# Binding a strand edge on a ZPR1 zinc finger protein

How does a small protein grip a surface that mixes exposed backbone, charged side chains and hydrophobic patches? Backbone needs precisely placed hydrogen-bond partners, charges need compensation for lost water, and greasy groups need a close fit. Our target, a ZPR1 zinc finger domain-containing protein, presents all three. Every effect on binding described here, like every structure, comes from a prediction model and not from an experiment.

Target sequence: MKCPMCGRELLVSRRLFYLNSGDVIVVSMSCSCGYHSESVLGFGTSPSTFEFSLDDNAVVVLSKNADVLIGGVKIDHPVGVMDVPSFADRVRSMFGKQLREVPSNYVHVYDPSGASGIIQKTE

Starting minibinder: GKYKIKRISKNTYLFAIEDEDDEYDLLKIDINNKYYADIDFTKDLDEEEYKIIIKIIKKLRKKQ

Structure prediction before any mutation:
């Protein structure tokens, strides 16, 4: 597979995450030019729905099919795997650019594909 | 499909899946923590191959 930015071959890595919603594969594609993209492959049969706090010590996986809501506001979310502190920073930046406060500390996720989920970390 | 698996270290397995015409595709699976496994493979994997790999990883996790 070739990089859409520079045409070189992409580096591809695959991780199987053991999510609350079921196992999913995150496919990461990167290039030395700085291009990076992730996709999420689900193998479940049911939609997933879950909720987490922006303060959680967790790792979240969001597919392109997910609806992600904060305080009833649907956001444009990143696709792939992200720790929740990094996700929270993105959310705060997103609302800050609109000169708005983040309307809730809780994130609601609905994914009809079933490929989104979360792992709450333990020490 | 038929497959063979060999443990090559504590958390790492070499996995061979029979593909077309009695050829085997080799991949390396690392079950390195409780949150995820790494799958190192140079070719594209289709959905059926992923399902086989996932079932195998689930079995390996239960044995640990």
């Amino acid at each position: 597979m070739k990089c859409p930015m520079c045409g070189r071959e992409l580096l591809v890595s695959r991780r199987l995450f053991y999510l609350n919603s079921g196992d999913v594969i995150v496919v990461s594609m990167s290039c030395s030019c700085g291009y990076h993209s992730e996709s999420v492959l689900g193998f479940g049969t049911s939609p997933s729905t879950f909720e987490f706090s922006l303060d959680d010590n967790a790792v979240v996986v969001l597919s392109k099919n997910a609806d992600v809501l904060i305080g009833g506001v649907k956001i444009d979310h990143p696709v792939g795997v992200m720790d929740v502190p990094s996700f929270a920073d993105r959310v705060r930046s997103m609302f800050g650019k609109q000169l708005r406060e983040v309307p809730s500390n809780y994130v609601h996720v609905y994914d009809p594909s079933g490929a989104s989920g979360i792992i709450q970390k333990t020490e | 499909g038929k497959y063979k698996i060999k443990r090559i270290s504590k958390n790492t397995y070499l996995f061979a899946i029979e593909d077309e015409d009695d050829e085997y595709d080799l991949l390396k699976i690392d079950i390195n923590n409780k949150y995820y496994a790494d799958i190192d493979f140079t070719k594209d994997l289709d959905e059926e191959e992923y399902k086989i790999i996932i079932k195998i990883i689930k079995k390996l996790r239960k044995k640990q």

The binder's fourth strand pairs with the target's strand from Arg14 to Tyr18, while its helix lies across target Leu16, Ile25 and Phe43. Each trial mutates the binder and is compared with the current lead, the best design so far.

## The helix and the paired strand

What happens when the helix receives E47Y+I54V? Predicted affinity is higher, and both mutations enter the current lead. Tyr47 rests against target Phe43 as glutamate did, plausibly giving that ring a better partner. Val54 keeps target Leu16 and Phe43 and adds Ile25, although binder Lys58 loses its salt bridge to target Asp23. Either mutation could account for the gain.

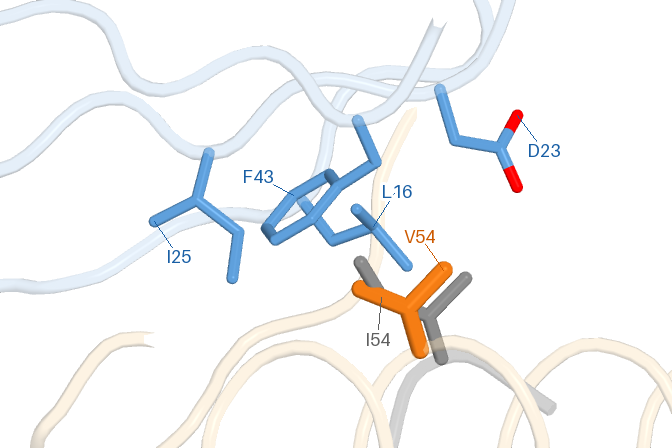
I54V beside target Leu16, Asp23, Ile25 and Phe43, with the old side chain gray, the new one orange and target residues blue. Only one of the repeated predictions is pictured each time, with dashes for its possible hydrogen bonds; some don't hold up in repeat predictions, and the text doesn't count them.

How about aromatic rings in both strand and helix, A37F+R61W? The pair is predicted to be severely damaging, and the model cannot place the binder with confidence. Ala37 normally hydrogen-bonds through its backbone to target Leu16 and Tyr18, and Arg61 leans on that same tyrosine. Crowding is a reasonable guess, but there are no reliable new contacts to check.

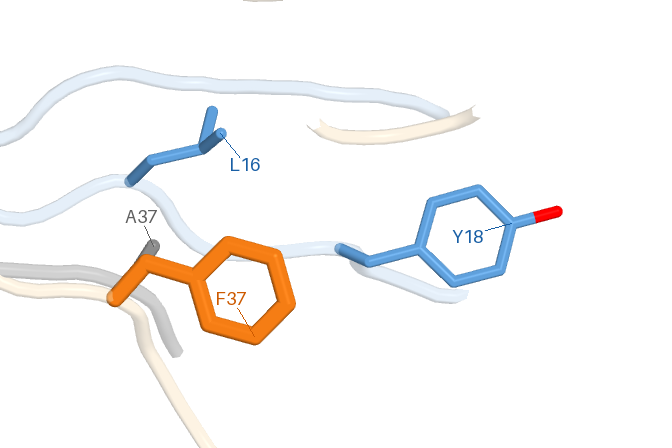
A37F with target Leu16 and Tyr18.

What does Y35P+A37V do to the start of the paired strand? Predicted affinity is far lower. Binder Tyr35 pairs with the backbone of target Tyr18, packs on Ile119 and Lys121, and hydrogen-bonds to Thr122. Proline, with no backbone NH and no aromatic ring, merely grazes target Phe17. Val37 still pairs with Leu16 but loses the bond to Tyr18, and binder Lys34, Tyr36 and Asp38 lose polar contacts, suggesting a disturbance along the strand.

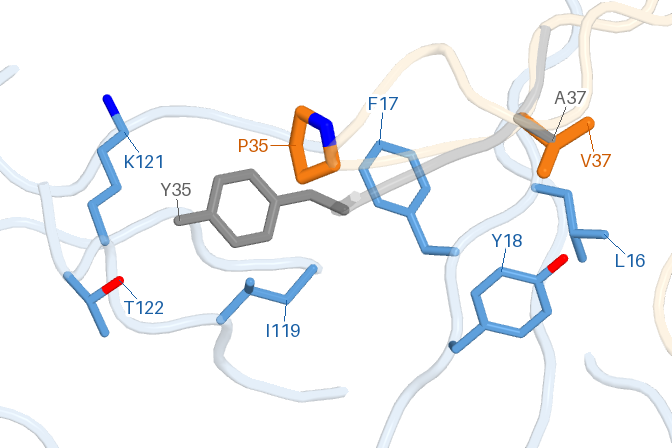
Y35P+A37V with target Leu16, Phe17, Tyr18, Ile119, Lys121 and Thr122.

## The loops flanking the strand

What follows from F15L+D44E, in the second strand and the loop before the helix? This is predicted to be advantageous, and the current lead takes on both mutations. Binder position 15 has no lasting target contact with either side chain. Asp44 only brushes target Met1 and Arg14, whereas the longer Glu44 packs against Met1. Extra reach may help, though an effect of Leu15 on the binder's own fold is also possible.

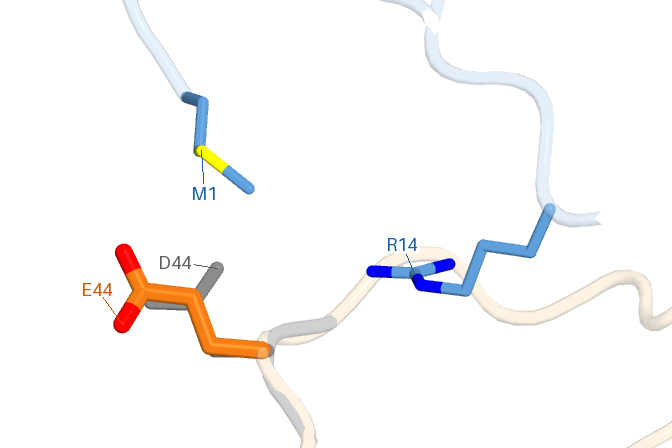
D44E with target Met1 and Arg14.

How does proline fare with a polar neighbor, in Y35P+A37T? Predicted affinity is much lower. Thr37 keeps the pairing with target Leu16 and hydrogen-bonds to Tyr18, but Pro35 only skims the surface that tyrosine gripped. The binder's polar links to target Arg15 and Thr122 disappear, and the threonine hydroxyl evidently does not compensate.

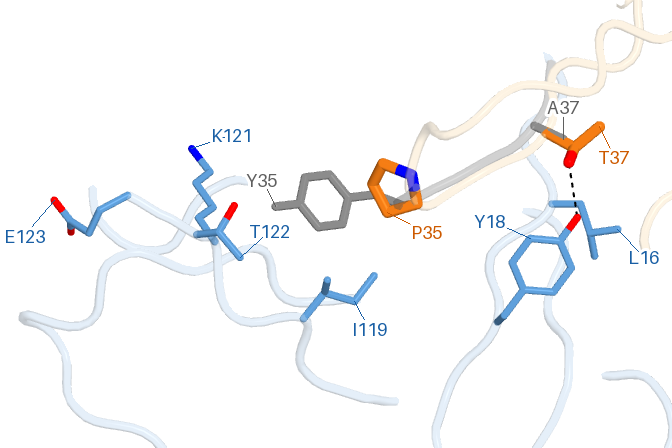
Y35P+A37T with target Leu16, Tyr18, Ile119, Lys121, Thr122 and Glu123.

And if proline comes with a charge reversal on the helix, Y35P+K51E? The model predicts lower affinity. Glu51 packs on target Phe43 as lysine did. Pro35 retains Ile119 but gives up Tyr18, Lys121 and Thr122, and the links from binder Tyr36 and Asp38 to target Arg15 break. The drop is smaller than in the proline trials that also replace Ala37, hinting at a separate cost there.

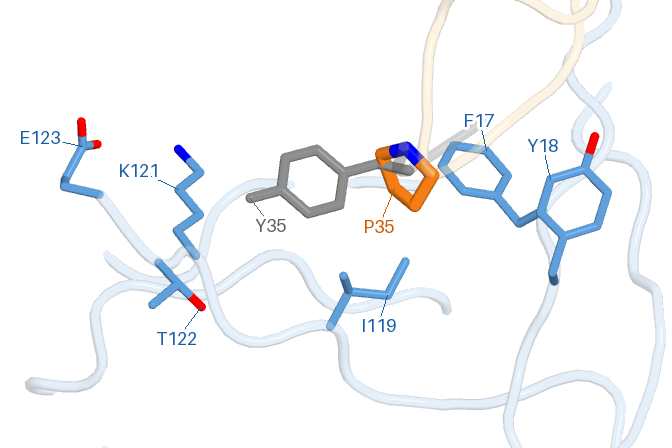
Y35P with target Phe17, Tyr18, Ile119, Lys121, Thr122 and Glu123.

## The strand and the pocket beside it

What should we expect from K28E+A37T? The combination is predicted to be very damaging. Binder position 28, in the third strand, stays clear of the target. Thr37 still bonds to target Leu16 and Tyr18, yet binder Tyr36 and Asp38 lose their polar contacts with Arg15. A branched side chain may nudge the strand out of position, though an indirect effect of Glu28 cannot be excluded.

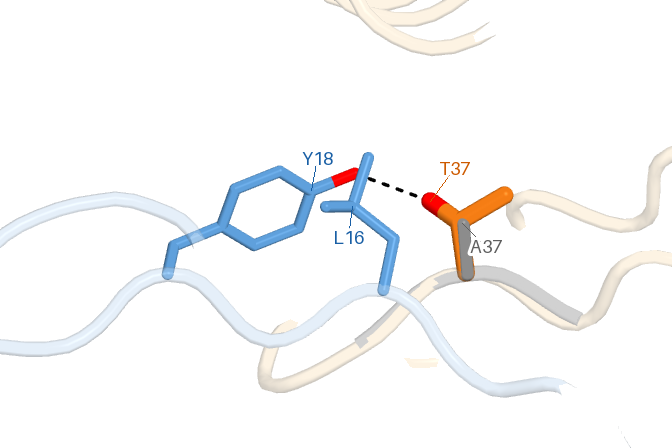
A37T with target Leu16 and Tyr18.

What do the larger hydrophobic residues of L45F+V54L bring? Predicted affinity is lower. Leu54 touches the same target Leu16, Ile25 and Phe43 as valine. In the loop, Phe45 abandons leucine's packing on target Arg14, and the backbone of binder Lys43 also lets go of that arginine. Binder Tyr35 loses its bond to target Thr122 as well. The contacts point more toward the loop than the helix.

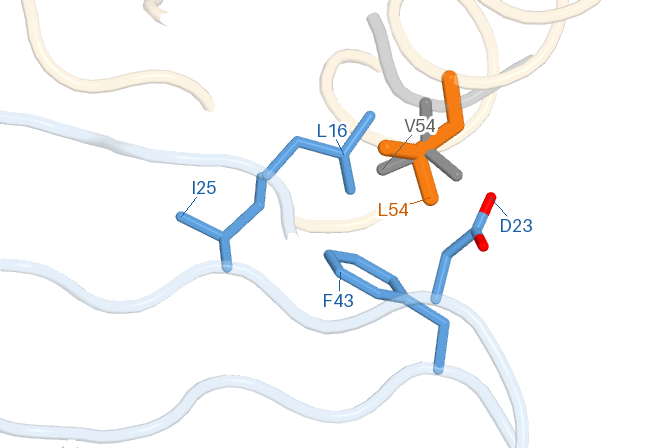
V54L with target Leu16, Asp23, Ile25 and Phe43.

Now consider an acid in the strand and an aliphatic residue in the loop: how does Y36E+F41I fare? It is predicted to be damaging. Glu36 replaces tyrosine's hydrogen bond and packing on target Arg15 with a salt bridge, and still touches Phe17. Ile41 keeps the backbone bond to target Arg14 and adds packing. However, binder Lys34 and Tyr35 release target Thr122, and Tyr35 leaves Lys121. An exposed salt bridge may be poor payment for those losses.

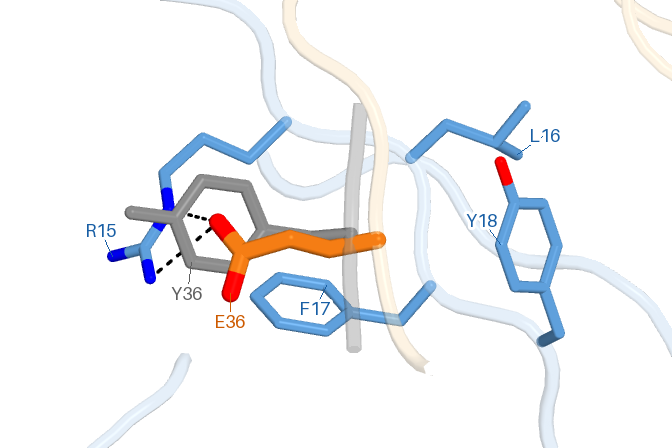
Y36E with target Arg15, Leu16, Phe17 and Tyr18.

What about a charge at each end of the strand, A37E+F41R? Predicted affinity falls steeply. Arg41 preserves the backbone bond to target Arg14 but brings like charges close. Glu37 stays paired with target Leu16 and both packs on and hydrogen-bonds to Tyr18, while binder Tyr35 loses its bonds to Tyr18 and Thr122. As elsewhere, a larger residue at 37 seems to unsettle its neighbors.

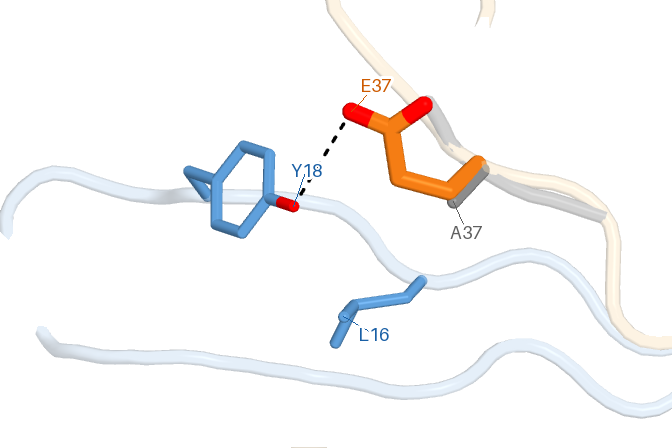
A37E with target Leu16 and Tyr18.

## The helix face and the strand's far end

What if two helix residues trade side chains, V54I+I57V? The exchange is predicted to be tolerated, with about the same affinity, so the current lead stays. Ile54 keeps target Leu16 and Phe43 and touches Asp23 in place of Ile25. Val57 holds Leu16 and adds Tyr18. This face appears to accept either branched hydrophobic residue, at least when they are swapped together.

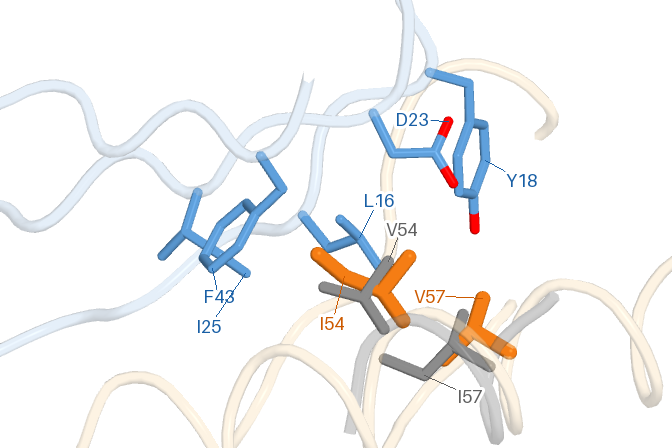
V54I+I57V with target Leu16, Tyr18, Asp23, Ile25 and Phe43.

How does the region around target Arg14 respond to I39W+L45Y? Predicted affinity is far lower, and no trustworthy binding arrangement emerges. In the current lead, Ile39 pairs backbones with that arginine and Leu45 packs against it. The rings may be too bulky, consistent with L45F, but the model offers no contacts to confirm it.

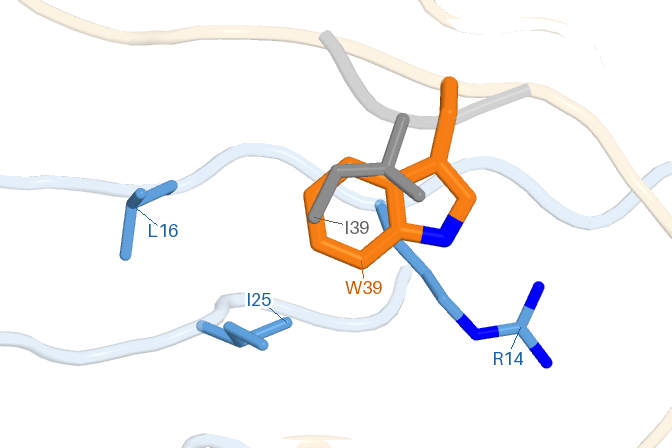
I39W with target Arg14, Leu16 and Ile25.

What comes of a shorter loop acid and an amide on the helix, E44D+I57Q? This is predicted to be highly damaging. Asp44 returns to grazing target Met1. Gln57 still touches target Leu16 and now packs on and hydrogen-bonds to Tyr18, while the backbone of binder Ala37 loses its bond to that tyrosine. The amide may compete for Tyr18 and sit poorly in a greasy site, though the reversal at 44 may share the cost.

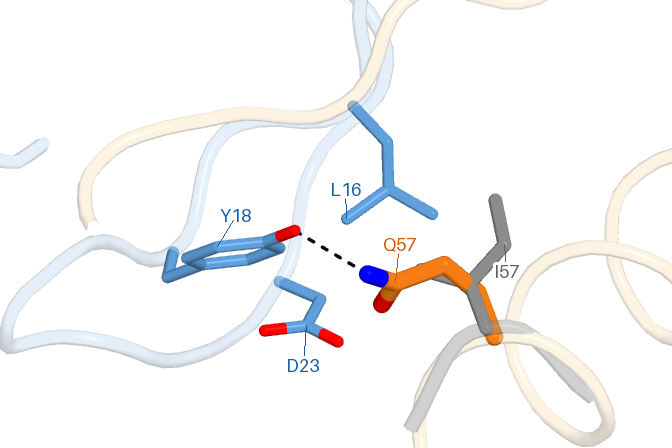
I57Q with target Leu16, Tyr18 and Asp23.

## Around target Tyr18 and Arg14

What is the effect of Y35Q+R61F, on either side of target Tyr18? Predicted affinity is lower. Gln35 has the backbone NH that proline lacks, yet makes only glancing contacts where tyrosine was anchored. Phe61 scarcely reaches Tyr18, against which arginine packed, and binder Ala37 loses its bond there. This suggests that position 35 needs its ring as well as its backbone.

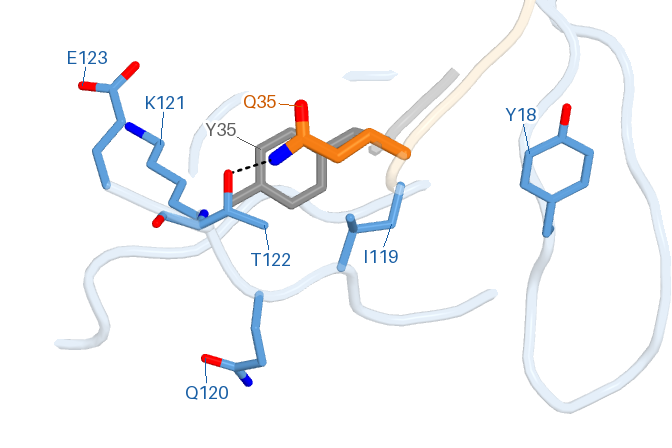
Y35Q with target Tyr18, Ile119, Gln120, Lys121, Thr122 and Glu123.

How do two leucines behave, in I39L+F41L? Predicted affinity is essentially unchanged, and neither is kept. Both pack on target Arg14, and Leu39 preserves the strand pairing. Binder residues 41 and 43 lose their backbone bonds to Arg14, and the polar links to target Arg15 go too. New packing, including binder Tyr47 on target Leu41, may offset the losses.

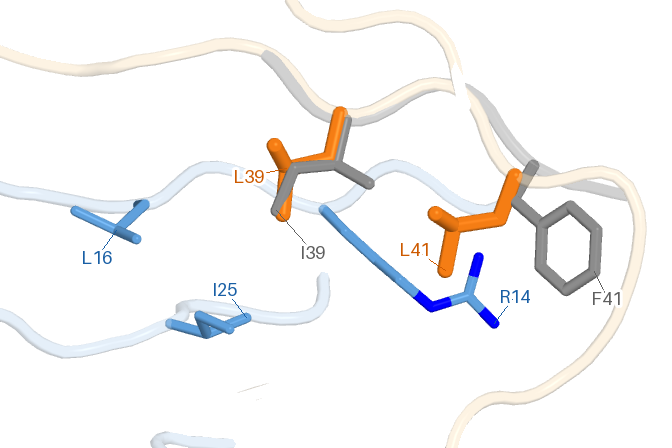
I39L+F41L with target Arg14, Leu16 and Ile25.

## The outer surface

And N11K+D25H, in a loop and the third strand? These are predicted to be tolerated without a gain, leaving the current lead in place. Neither binder position engages the target before or after. Binder Tyr36 loses its hydrogen bond to target Arg15, and Val54 its contact with target Ile25, with no evident predicted cost.

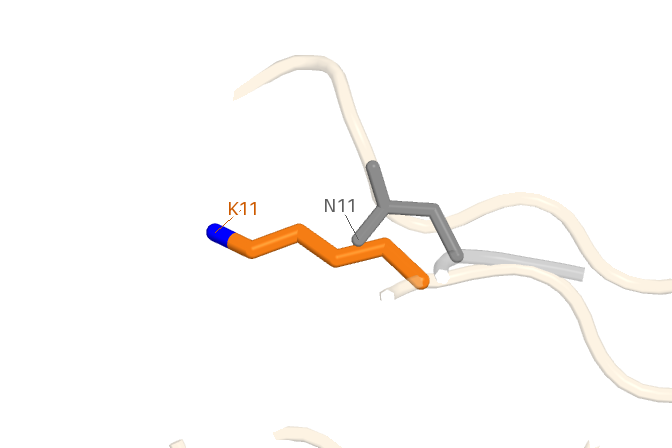
N11K, with no target residue near enough to be drawn.

## What the target asks of a binder

The best design carries F15L+D44E+E47Y+I54V, with a confidently modelled interface and higher predicted affinity than the start.

Final sequence: GKYKIKRISKNTYLLAIEDEDDEYDLLKIDINNKYYADIDFTKELDYEEYKIIVKIIKKLRKKQ

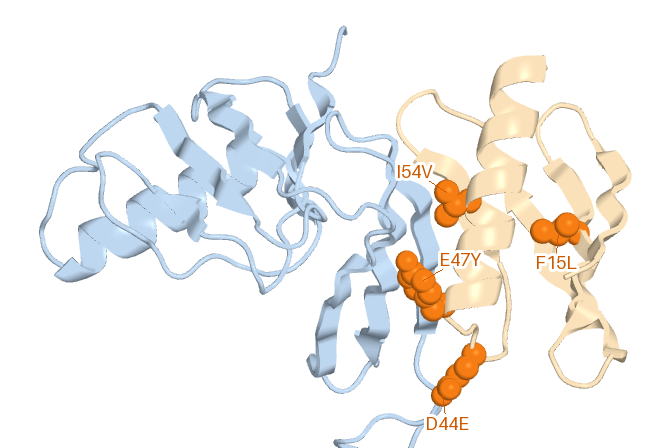
The final complex, with the target pale blue, the binder pale orange and side chains that differ from the start as orange spheres.

The predictions favor a binder strand paired with target Arg14 to Tyr18, with these residues inferred from mutations made in pairs. Tyr35 anchors one end against target Ile119, Lys121 and Thr122, while Tyr36 and Asp38 attend to target Arg15. Position 37 is best left as alanine, since every trial that enlarges it shows a large predicted loss. Isoleucine or leucine at 39 and leucine at 45 suit the surroundings of target Arg14, and Glu44 reaches target Met1.

On the helix, the model favors Tyr47 and Tyr50 against target Phe43, valine or isoleucine at 54 and 57 over target Leu16, and Arg61 beside target Tyr18. It argues against proline or glutamine at 35, large rings at 37, 39, 45 and 61, and glutamine at 57. An added polar contact is no guarantee: the salt bridge from binder Lys58 to target Asp23 returns in many designs with lower predicted affinity and is absent from the best.